An arginine sits on a loop just past a helix in the BFN domain-containing protein of a Candidatus Rokubacteria bacterium, the target of this antibody Fv design. Nothing here is measured: the structures are computed, and every verdict on binding comes from a prediction of the interface.

The target sequence, which may be one domain of the protein, is: MDAPVSSKAAPAKMVHFLADLLTELRVPGTLVAVEVEDASYRVTLALAERGLAVYPLSAWDVSRSLRGDPAAREALGRTLARLVAGTAG

The starting Fv is: VH: QVQLQQSGAEVMKPGASVKISCKGTGYTFTNYNIEWVKQRPGHGLERIGEIFPTYGIANYNEKFRGKATFTADKSSKTAYMQLSSLTSEDSAVYYCARVNRPITGMDYWGQGTSVTVSS VL: DVLMTQTPLSLPVSLGDQASISCRSSQSFVGSSGKAYVEWYLQKPGQSPKLLIYKVSNRASGVPDRFSGSGSGTDFTLKISRVEAEDLGVYYCFQYYNGKGTFGGGTKLEIK

Predicted starting complex, target first:
């Protein structure tokens, strides 16, 4: 158990949005959970070589991306890819 | 002008390992994932997995976890797939393909590398 | 895991016919754009596969407009309005979503 029970599951449309983003940007990994915790989302990915890993994303970056800002979507995807690469390192 | 050039055919013994190369030219190699695909004679296409060369991260079809290993060398613009513990089931043509992220499709493919595992 | 069931296995045609190939996914994935991530590939004899259609209905660069893709939910179709000799070969559907991708079993388009 990595996280306190205080977090809440994100709405389904947010989960679908992040899964779409990972898919379109071909960020390696499989989204298995998204939880809301204060000003951030906790994104759990299944990684081929590491099992489950949890990555924080700022609510502001996600919100801008959800509203359709193409630059914010790209930046968020690259942030996820960089975070995954750093923990693989 | 985009080209993916794969290494030549391999004839291997059971239990050996083989490493197939895929060199990408005519584009910025590190901007695109490389997908690996298997095609056995008389069978269709089967996805092995992909690598993101910029970060060296890979994602494998579960069926091939432990069988296939992906690496990439950014300086030589080359992706590699190693297949371990070869059996006759590994005899196939193996393709690499470039993933075009905006369309999420495999828009350019290598010529294929034939691996024959003979007993 | 997602299964992609492709029908028919073999599709004999005369040149100039319309051809229709079906692909069914065991699980529905619809992106935030309302489109699924389904692609179609053609592999001509002795050649590498070639991308024809991406995101259900978008033709890849250089693909003639006689090729069209459609579908939603779990059911997807590739149509060729007037089959030409260069269209012969094996067609594969493919779905990618959330790190997982699966090819259909293939449909051989061949002359009657």
């Amino acid at each position: 158990m990595d996280a306190p029970v205080s977090s809440k599951a994100a709405p389904a449309k947010m989960v679908h949005f992040l899964a779409d983003l990972l898919t379109e940007l071909r960020v390696p990994g499989t989204l298995v959970a998204v939880e809301v915790e204060d000003a951030s989302y906790r994104v759990t990915l299944a990684l081929a070589e590491r099992g489950l890993a949890v990555y924080p994303l700022s609510a502001w970056d996600v919100s801008r991306s959800l509203r359709g800002d193409p630059a914010a979507r790209e930046a968020l995807g690259r942030t996820l890819a960089r975070l995954v690469a750093g923990t693989a390192g | 002008q985009v080209q993916l050039q794969q290494s030549g055919a391999e004839v291997m013994k059971p239990g050996a390992s083989v490493k197939i190369s895929c060199k990408g030219t005519g584009y910025t190699f590190t901007n695109y994932n490389i997908e690996w695909v298997k095609q056995r004679p008389g069978h269709g296409l089967e996805r092995i997995g992909e690598i993101f060369p910029t970060y060296g991260i890979a994602n494998y079809n579960e069926k091939f976890r432990g069988k296939a290993t992906f690496t990439a060398d950014k300086s030589s613009k080359t992706a590699y797939m190693q297949l371990s513990s070869l059996t006759s089931e590994d005899s196939a043509v193996y393709y690499c393909a470039r993933v075009n992220r905006p369309i999420t499709g495999m828009d350019y493919w290598g010529q294929g590398t034939s691996v024959t595992v003979s007993s | 895991d997602v299964l992609m069931t492709q029908t028919p296995l073999s599709l004999p045609v005369s040149l100039g016919d319309q051809a229709s190939i079906s692909c069914r996914s065991s699980q529905s994935f619809v992106g935030s754009s309302g489109k699924a991530y389904v692609e179609w590939y053609l592999q001509k004899p002795g050649q590498s596969p070639k991308l024809l259609i991406y995101k259900v209905s978008n033709r890849a660069s250089g693909v003639p407009d006689r090729f069209s893709g459609s579908g939603s939910g779990t059911d997807f179709t590739l149509k060729i309005s007037r089959v030409e000799a260069e269209d012969l070969g094996v067609y594969y559907c493919f779905q990618y979503y959330n790190g997982k991708g699966t090819f259909g079993g293939g449909t051989k388009l061949e002359i009657k």

Numbering runs sequentially along each chain rather than by an antibody scheme. The arginine is the target's R26, on the R26–G29 loop, flanked by the H16–L25 helix, a strand carrying T30 and L31, and a helix carrying A81–A85. Each step makes one or more swaps in the parent sequence, the best design up to that point.

Step 1. What follows from light-chain S32I and Y37S, both in CDR-L1? S32 only grazes the target's F17 and R73, while Y37 packs against its T23 and E24 and hydrogen-bonds to E24.

Result: The pair is predicted to diminish binding and is dropped. The variant has no reliable pose from which to read contacts. Serine is probably too short to replace the tyrosine against the helix, although the isoleucine may share the blame.

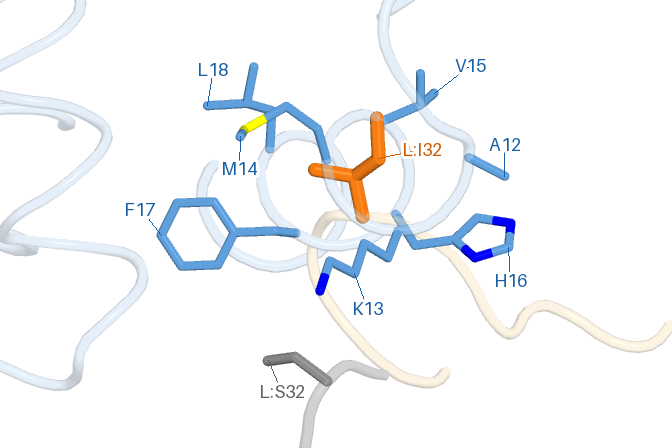
Light-chain S32I is overlaid on the parent's pose near target H16 and F17, with the old side chain gray, the new one orange and target residues blue. Only one of the repeated predictions is pictured each time, with dashes for its possible hydrogen bonds; the text goes by what most predictions agree on, which may be fewer bonds.

Step 2. Heavy-chain E50, in CDR-H2, forms a salt bridge with the target's R26. How does E50Y fare?

Result: This swap alone is predicted to diminish binding, so glutamate stays. No dependable pose emerges, but tyrosine is bulkier and uncharged, and the arginine presumably misses its negative partner.

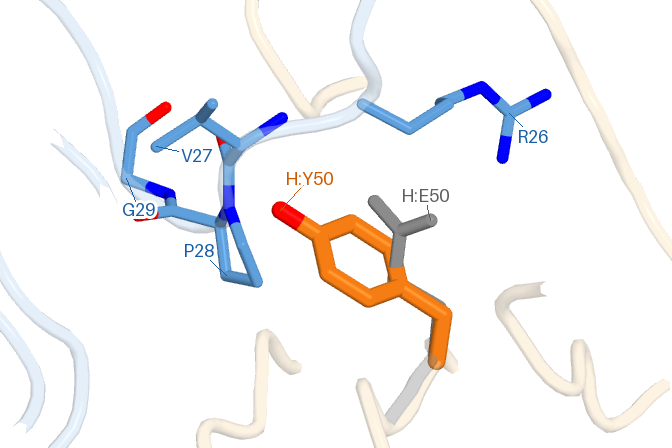
Heavy-chain E50Y is overlaid on the parent's pose beside target R26, V27 and P28.

Step 3. Heavy-chain N59, also in CDR-H2, rests against the target's P28. What does N59V do?

Result: Predicted binding is essentially unchanged, and the swap is not kept. Valine still packs on P28, and neighbouring heavy-chain Y60 picks up the target's E49. A proline ring offers no hydrogen-bonding partner, which may be why a nonpolar side chain of similar size serves as well.

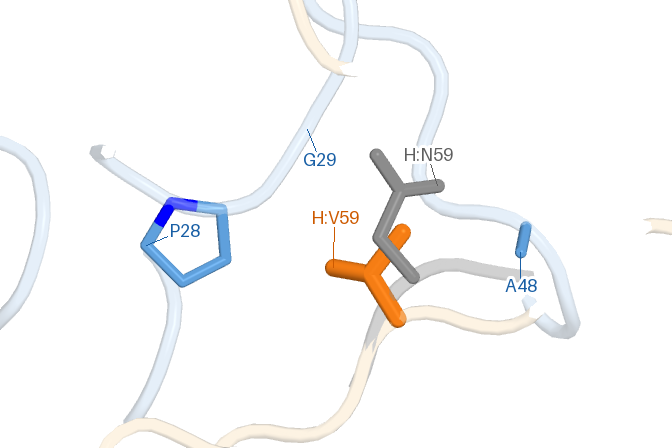
Heavy-chain N59V is shown with target P28, G29 and A48.

Step 4. What about heavy-chain A58M with light-chain N98F? A58, in CDR-H2, brushes the target's P28 and A48. N98, in CDR-L3, packs on target T30 and L31, hydrogen-bonds through its backbone to T23 and T30, and bonds through its side chain to the L31 backbone.

Result: Together they are predicted to diminish binding, and both are discarded. The pose is uncertain. Phenylalanine cannot hydrogen-bond to the strand as the amide does, a plausible cause, though the larger methionine could also crowd the interface.

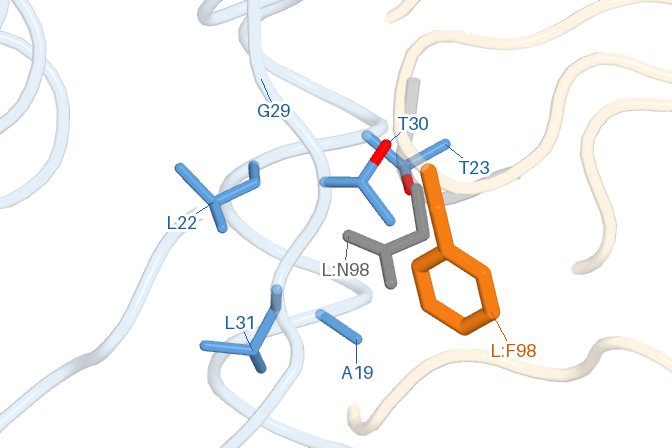
Light-chain N98F is overlaid on the parent's pose near target T23, T30 and L31.

Step 5. Heavy-chain F52, in CDR-H2, lies against the target's P28 and A81, and light-chain Y96, in CDR-L3, against its T23 and R26. What happens with F52L and Y96K?

Result: The parent stands, as these swaps are predicted to diminish binding. Without a trustworthy pose, either explanation remains open: leucine offers P28 less surface than a flat ring, and lysine brings positive charge toward R26.

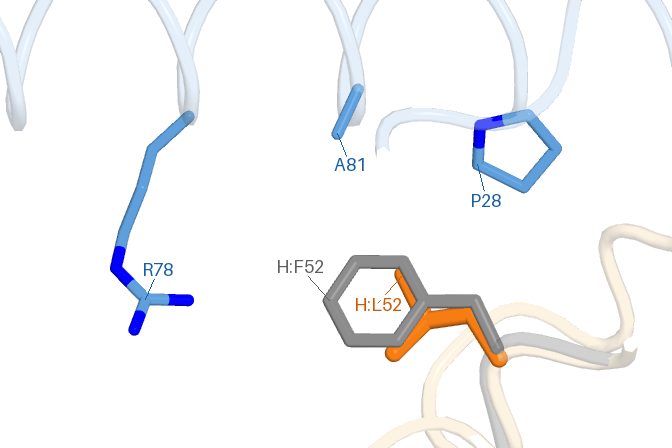
Heavy-chain F52L is overlaid on the parent's pose with target P28, R78 and A81.

Step 6. Heavy-chain R101, in CDR-H3, makes only glancing contact with the target's E24, L25 and R26. What is the effect of R101I?

Result: The prediction is for about the same binding, and arginine is retained. Isoleucine packs on L25, a reasonable nonpolar match, but the contact brings no evident benefit. In this parent the position seems to contribute little.

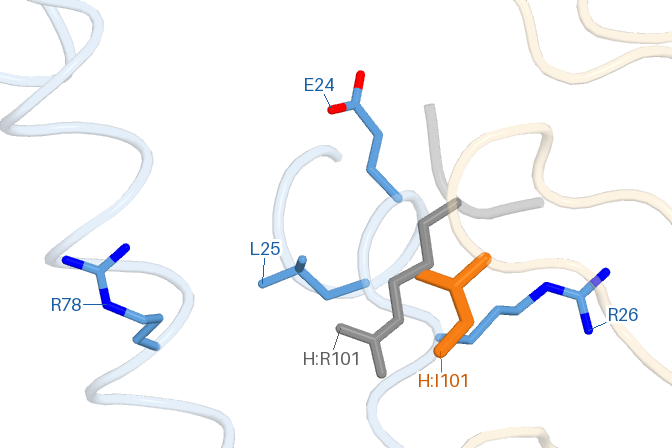
Heavy-chain R101I is shown with target E24, L25, R26 and R78.

Step 7. How do heavy-chain E50T and V99I work together? E50 pairs with the charge of the target's R26, and V99, in CDR-H3, packs against the same arginine.

Result: The combination is predicted to diminish binding and is set aside. Its contacts cannot be read with confidence. Position 50 has now lost its acid to both a large and a small neutral residue, making the missing charge the leading suspect. The isoleucine cannot be judged separately here.

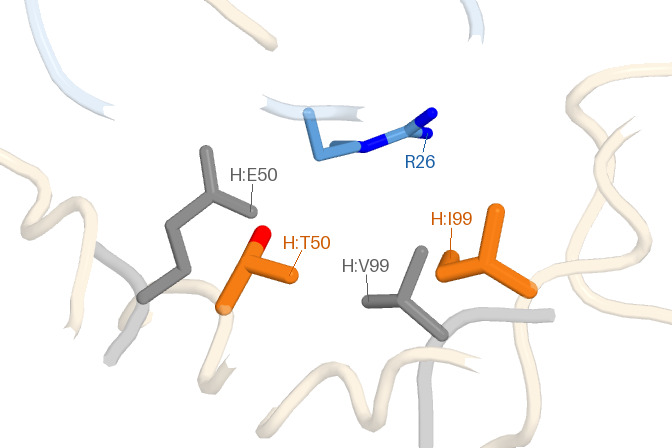
Heavy-chain V99I and E50T are shown with target R26.

Step 8. What comes of light-chain Y97F and G99D, both in CDR-L3? Y97 lies along the target's A19, D20 and T23 and hydrogen-bonds to D20, while G99 scarcely reaches its G29 and T30.

Result: These swaps are predicted to diminish binding, and neither is carried forward. No convincing pose is found. Phenylalanine lacks the hydroxyl that meets D20, while aspartate adds charge and removes glycine's backbone freedom; either could matter.

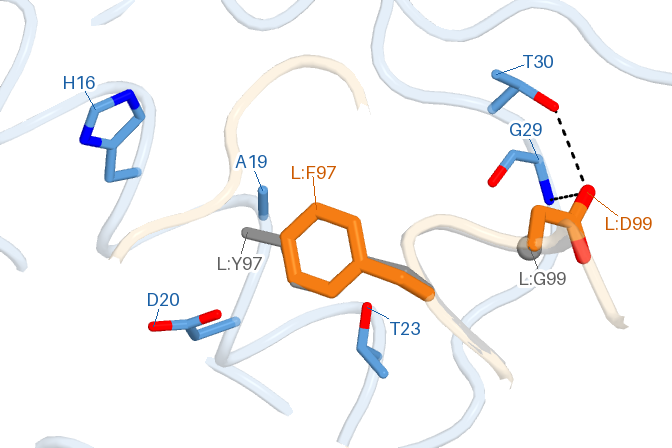
Light-chain Y97F and G99D are shown near target A19, D20, T23, G29 and T30.

Step 9. Heavy-chain V99 packs on the target's R26, and light-chain G31, in CDR-L1, just skims its D20. What if heavy-chain V99I is paired with light-chain G31V?

Result: The pair is predicted to boost binding, and both swaps enter the parent sequence. I99 still packs on R26 and V31 now packs on D20, although heavy-chain T104 loses its backbone hydrogen bond to R26. Either added nonpolar surface may improve the fit. The result also suggests that E50T was the trouble in step 7.

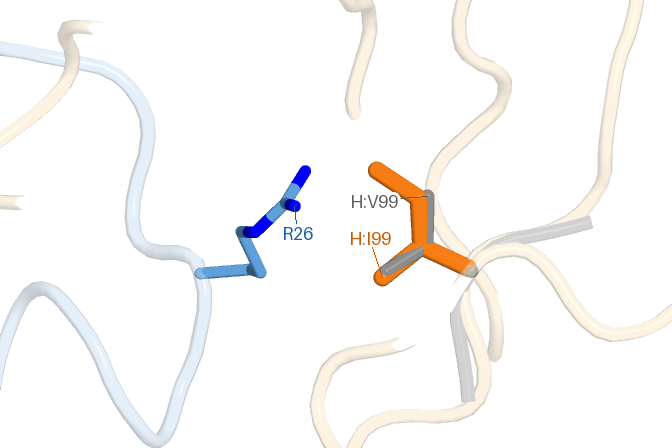
Heavy-chain V99I is shown beside target R26.

Step 10. What do heavy-chain I57V and light-chain Y96S do? I57, in CDR-H2, touches the target's P28, V84 and A85, and Y96 touches its T23 and R26.

Result: They are predicted to diminish binding sharply and are rejected. The pose is unreliable, but both swaps shorten side chains that pack on the target and probably leave gaps. Tyrosine to serine is the bigger change, though its share is not isolated.

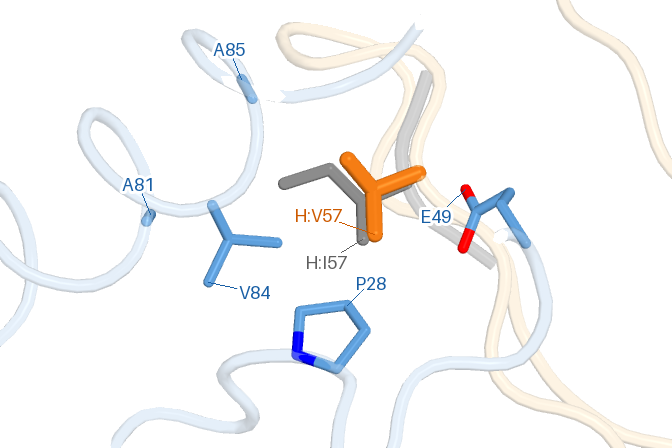
Heavy-chain I57V is overlaid on the parent's pose near target P28, V84 and A85.

Step 11. How does the parent respond to heavy-chain N31D with light-chain V31G and Y97W? N31, in CDR-H1, has no lasting target contact. V31 packs on the target's D20, and Y97 now packs on its A19 and T23.

Result: The trio is predicted to boost binding and is adopted, returning light-chain position 31 to glycine. W97 spreads across the target's H16, A19, D20 and T23, and the light-chain V30 backbone gains a hydrogen bond to H16. G31 only grazes H16 and D20, and heavy-chain D31 stays out of steady contact. The broad indole covering more of the helix is an appealing explanation, but the swaps are not tested apart.

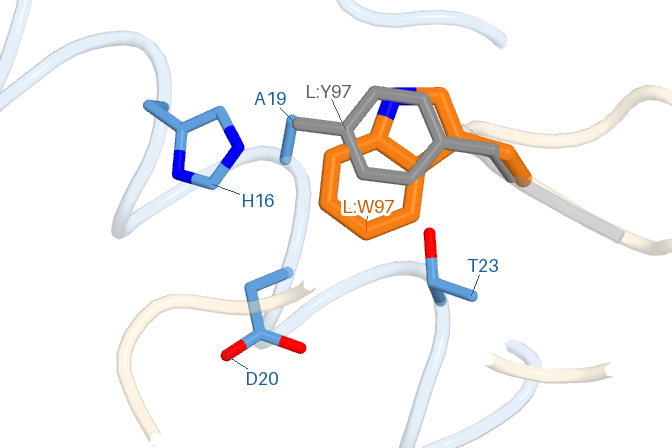
Light-chain Y97W is shown with target H16, A19, D20 and T23.

Step 12. In this parent, heavy-chain F52 packs only on the target's P28. What does F52W bring?

Result: By itself, tryptophan is predicted to boost binding, and it joins the parent sequence. It packs on the target's V27, P28 and A81. Elsewhere in the heavy chain, E50 gains contact with P28, Y55 with R82, and R101 hydrogen-bonds to the L25 backbone. The larger ring probably fills the nonpolar space between loop and helix better.

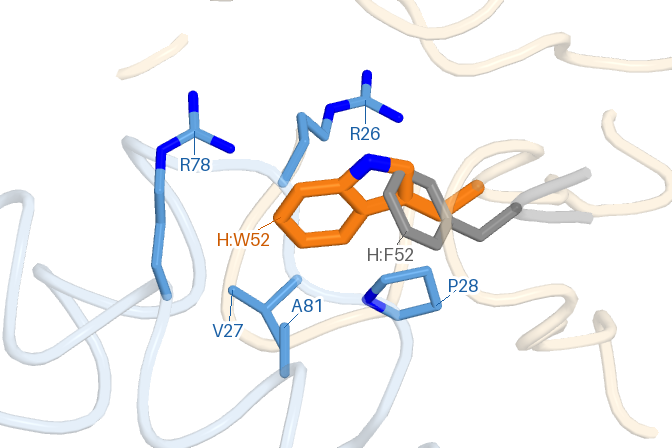
Heavy-chain F52W is shown near target V27, P28 and A81.

Step 13. What is the outcome of heavy-chain E35I and R101P with light-chain Y96L? E35 forms a salt bridge with the target's R26, R101 packs on its L25 and bonds to that residue's backbone, and Y96 lies against its T23 and R26.

Result: The set is predicted to diminish binding severely, so the parent is unchanged. No credible pose remains. Removing an acid from R26 echoes steps 2 and 7, but proline also forfeits the hydrogen bond and may reshape CDR-H3, and leucine removes an aromatic ring.

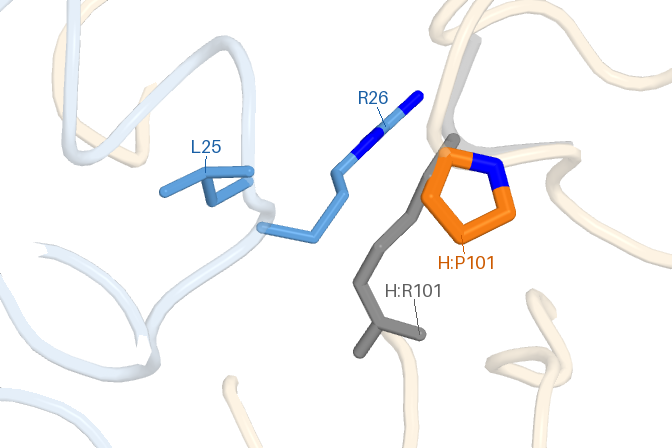
Heavy-chain R101P is shown beside target L25 and R26.

Step 14. Heavy-chain T54, in CDR-H2, makes no consistent contact with the target. How does T54I compare?

Result: Binding is predicted to hold about level, and threonine stays. Isoleucine makes no steady contact either, so its greater hydrophobicity apparently has nothing to act on.

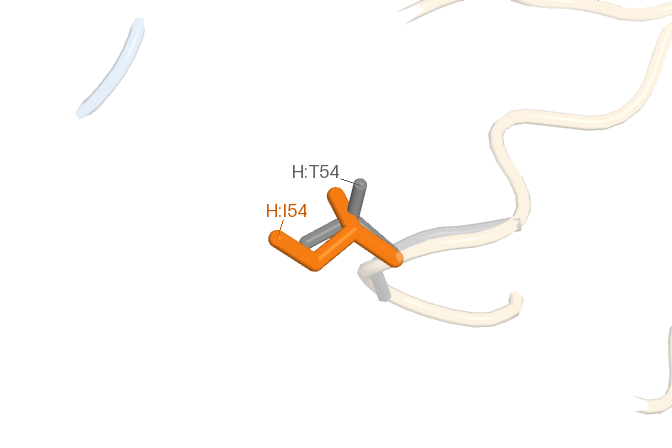
Heavy-chain T54I is shown with no target residue close enough to be drawn.

Step 15. What happens with heavy-chain Y55N plus light-chain Y37R and Y96L? Y55, in CDR-H2, covers the target's A81, R82 and A85. Y37 now hydrogen-bonds to its D20 while packing on T23 and E24, and Y96 packs on T23 and R26.

Result: Replacing these tyrosines is predicted to diminish binding greatly, and all are kept as they were. R37 forms salt bridges with the target's D20 and E24 but comes near its like-charged R73. L96 retains the tyrosine's partners. N55 leaves the A81–A85 patch, touching target A88 and bonding through its backbone to R50. Heavy-chain W52 loses V27, I57 loses A85 and E50 loses its P28 contact, while T104 gains contacts with R26 and light-chain S32 with F17. Lost packing and charge repulsion may outweigh the new salt bridges.

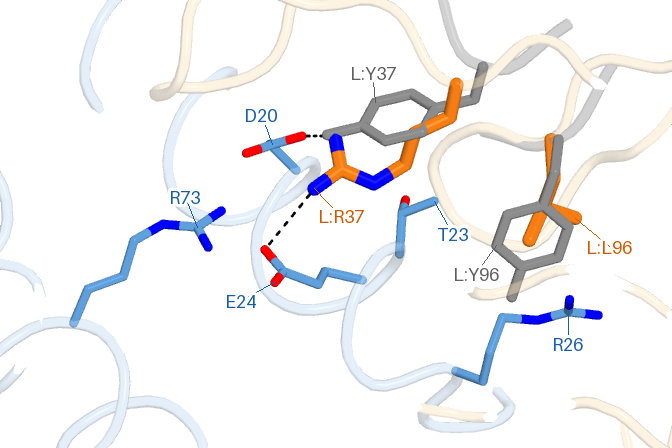
Light-chain Y37R and Y96L are shown with target D20, T23, E24, R26 and R73.

Step 16. Heavy-chain N33, in CDR-H1, hydrogen-bonds to the backbone of the target's R26, and heavy-chain T104, in CDR-H3, packs on its E24. What do N33W and T104Y do?

Result: The swaps are predicted to diminish binding by a wide margin and are not kept. The variant cannot be placed confidently. Large rings probably crowd the space around R26, and the asparagine's hydrogen bond may be lost too.

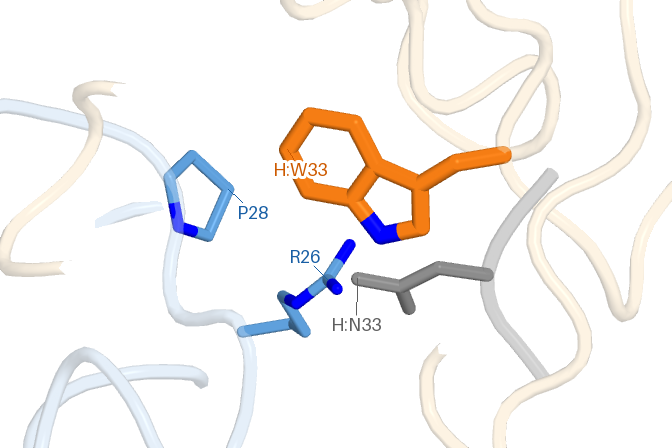
Heavy-chain N33W is shown near target R26 and P28.

The best design overall comes from step 12 and carries heavy-chain N31D, F52W and V99I with light-chain Y97W. It is predicted to bind far better than the start, though its modelled interface is only moderately confident.

Its sequence is: VH: QVQLQQSGAEVMKPGASVKISCKGTGYTFTDYNIEWVKQRPGHGLERIGEIWPTYGIANYNEKFRGKATFTADKSSKTAYMQLSSLTSEDSAVYYCARINRPITGMDYWGQGTSVTVSS VL: DVLMTQTPLSLPVSLGDQASISCRSSQSFVGSSGKAYVEWYLQKPGQSPKLLIYKVSNRASGVPDRFSGSGSGTDFTLKISRVEAEDLGVYYCFQYWNGKGTFGGGTKLEIK

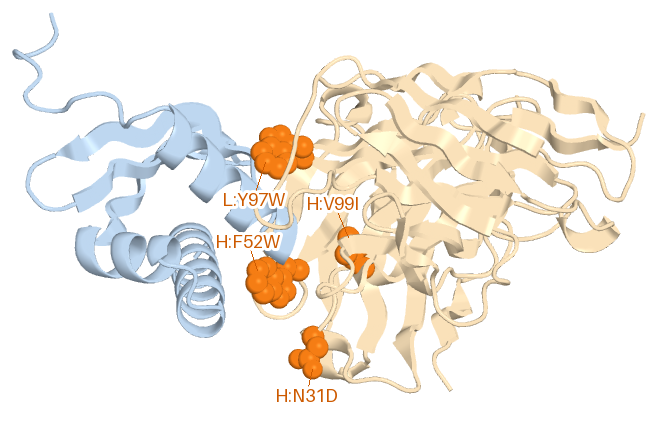
The final complex shows the target in pale blue and the binder in pale orange, with side chains that differ from the start as orange spheres.

For this target, the predictions favor a pocket built around R26: acids at heavy-chain 35 and 50, a compact hydrogen-bonding residue at heavy-chain 33, and packing from heavy-chain I99 and light-chain Y96. The patch formed by the target's V27, P28 and A81–A85 suits large hydrophobic side chains, with heavy-chain W52 beside Y55 and I57. Along the target's H16–E24 stretch, the favored design places light-chain W97 and Y37, with light-chain K55 pairing with E24, while light-chain N98 hydrogen-bonds to the strand. The clearest single-swap evidence supports heavy-chain E50 and W52; most other preferences rest on combined swaps or modelled contacts.

The predictions argue against neutralizing the acids at R26, crowding its pocket, or trading the packing aromatics for smaller or positively charged residues. Extra hydrophobicity at heavy-chain 54, 59 or 101 offers no predicted gain.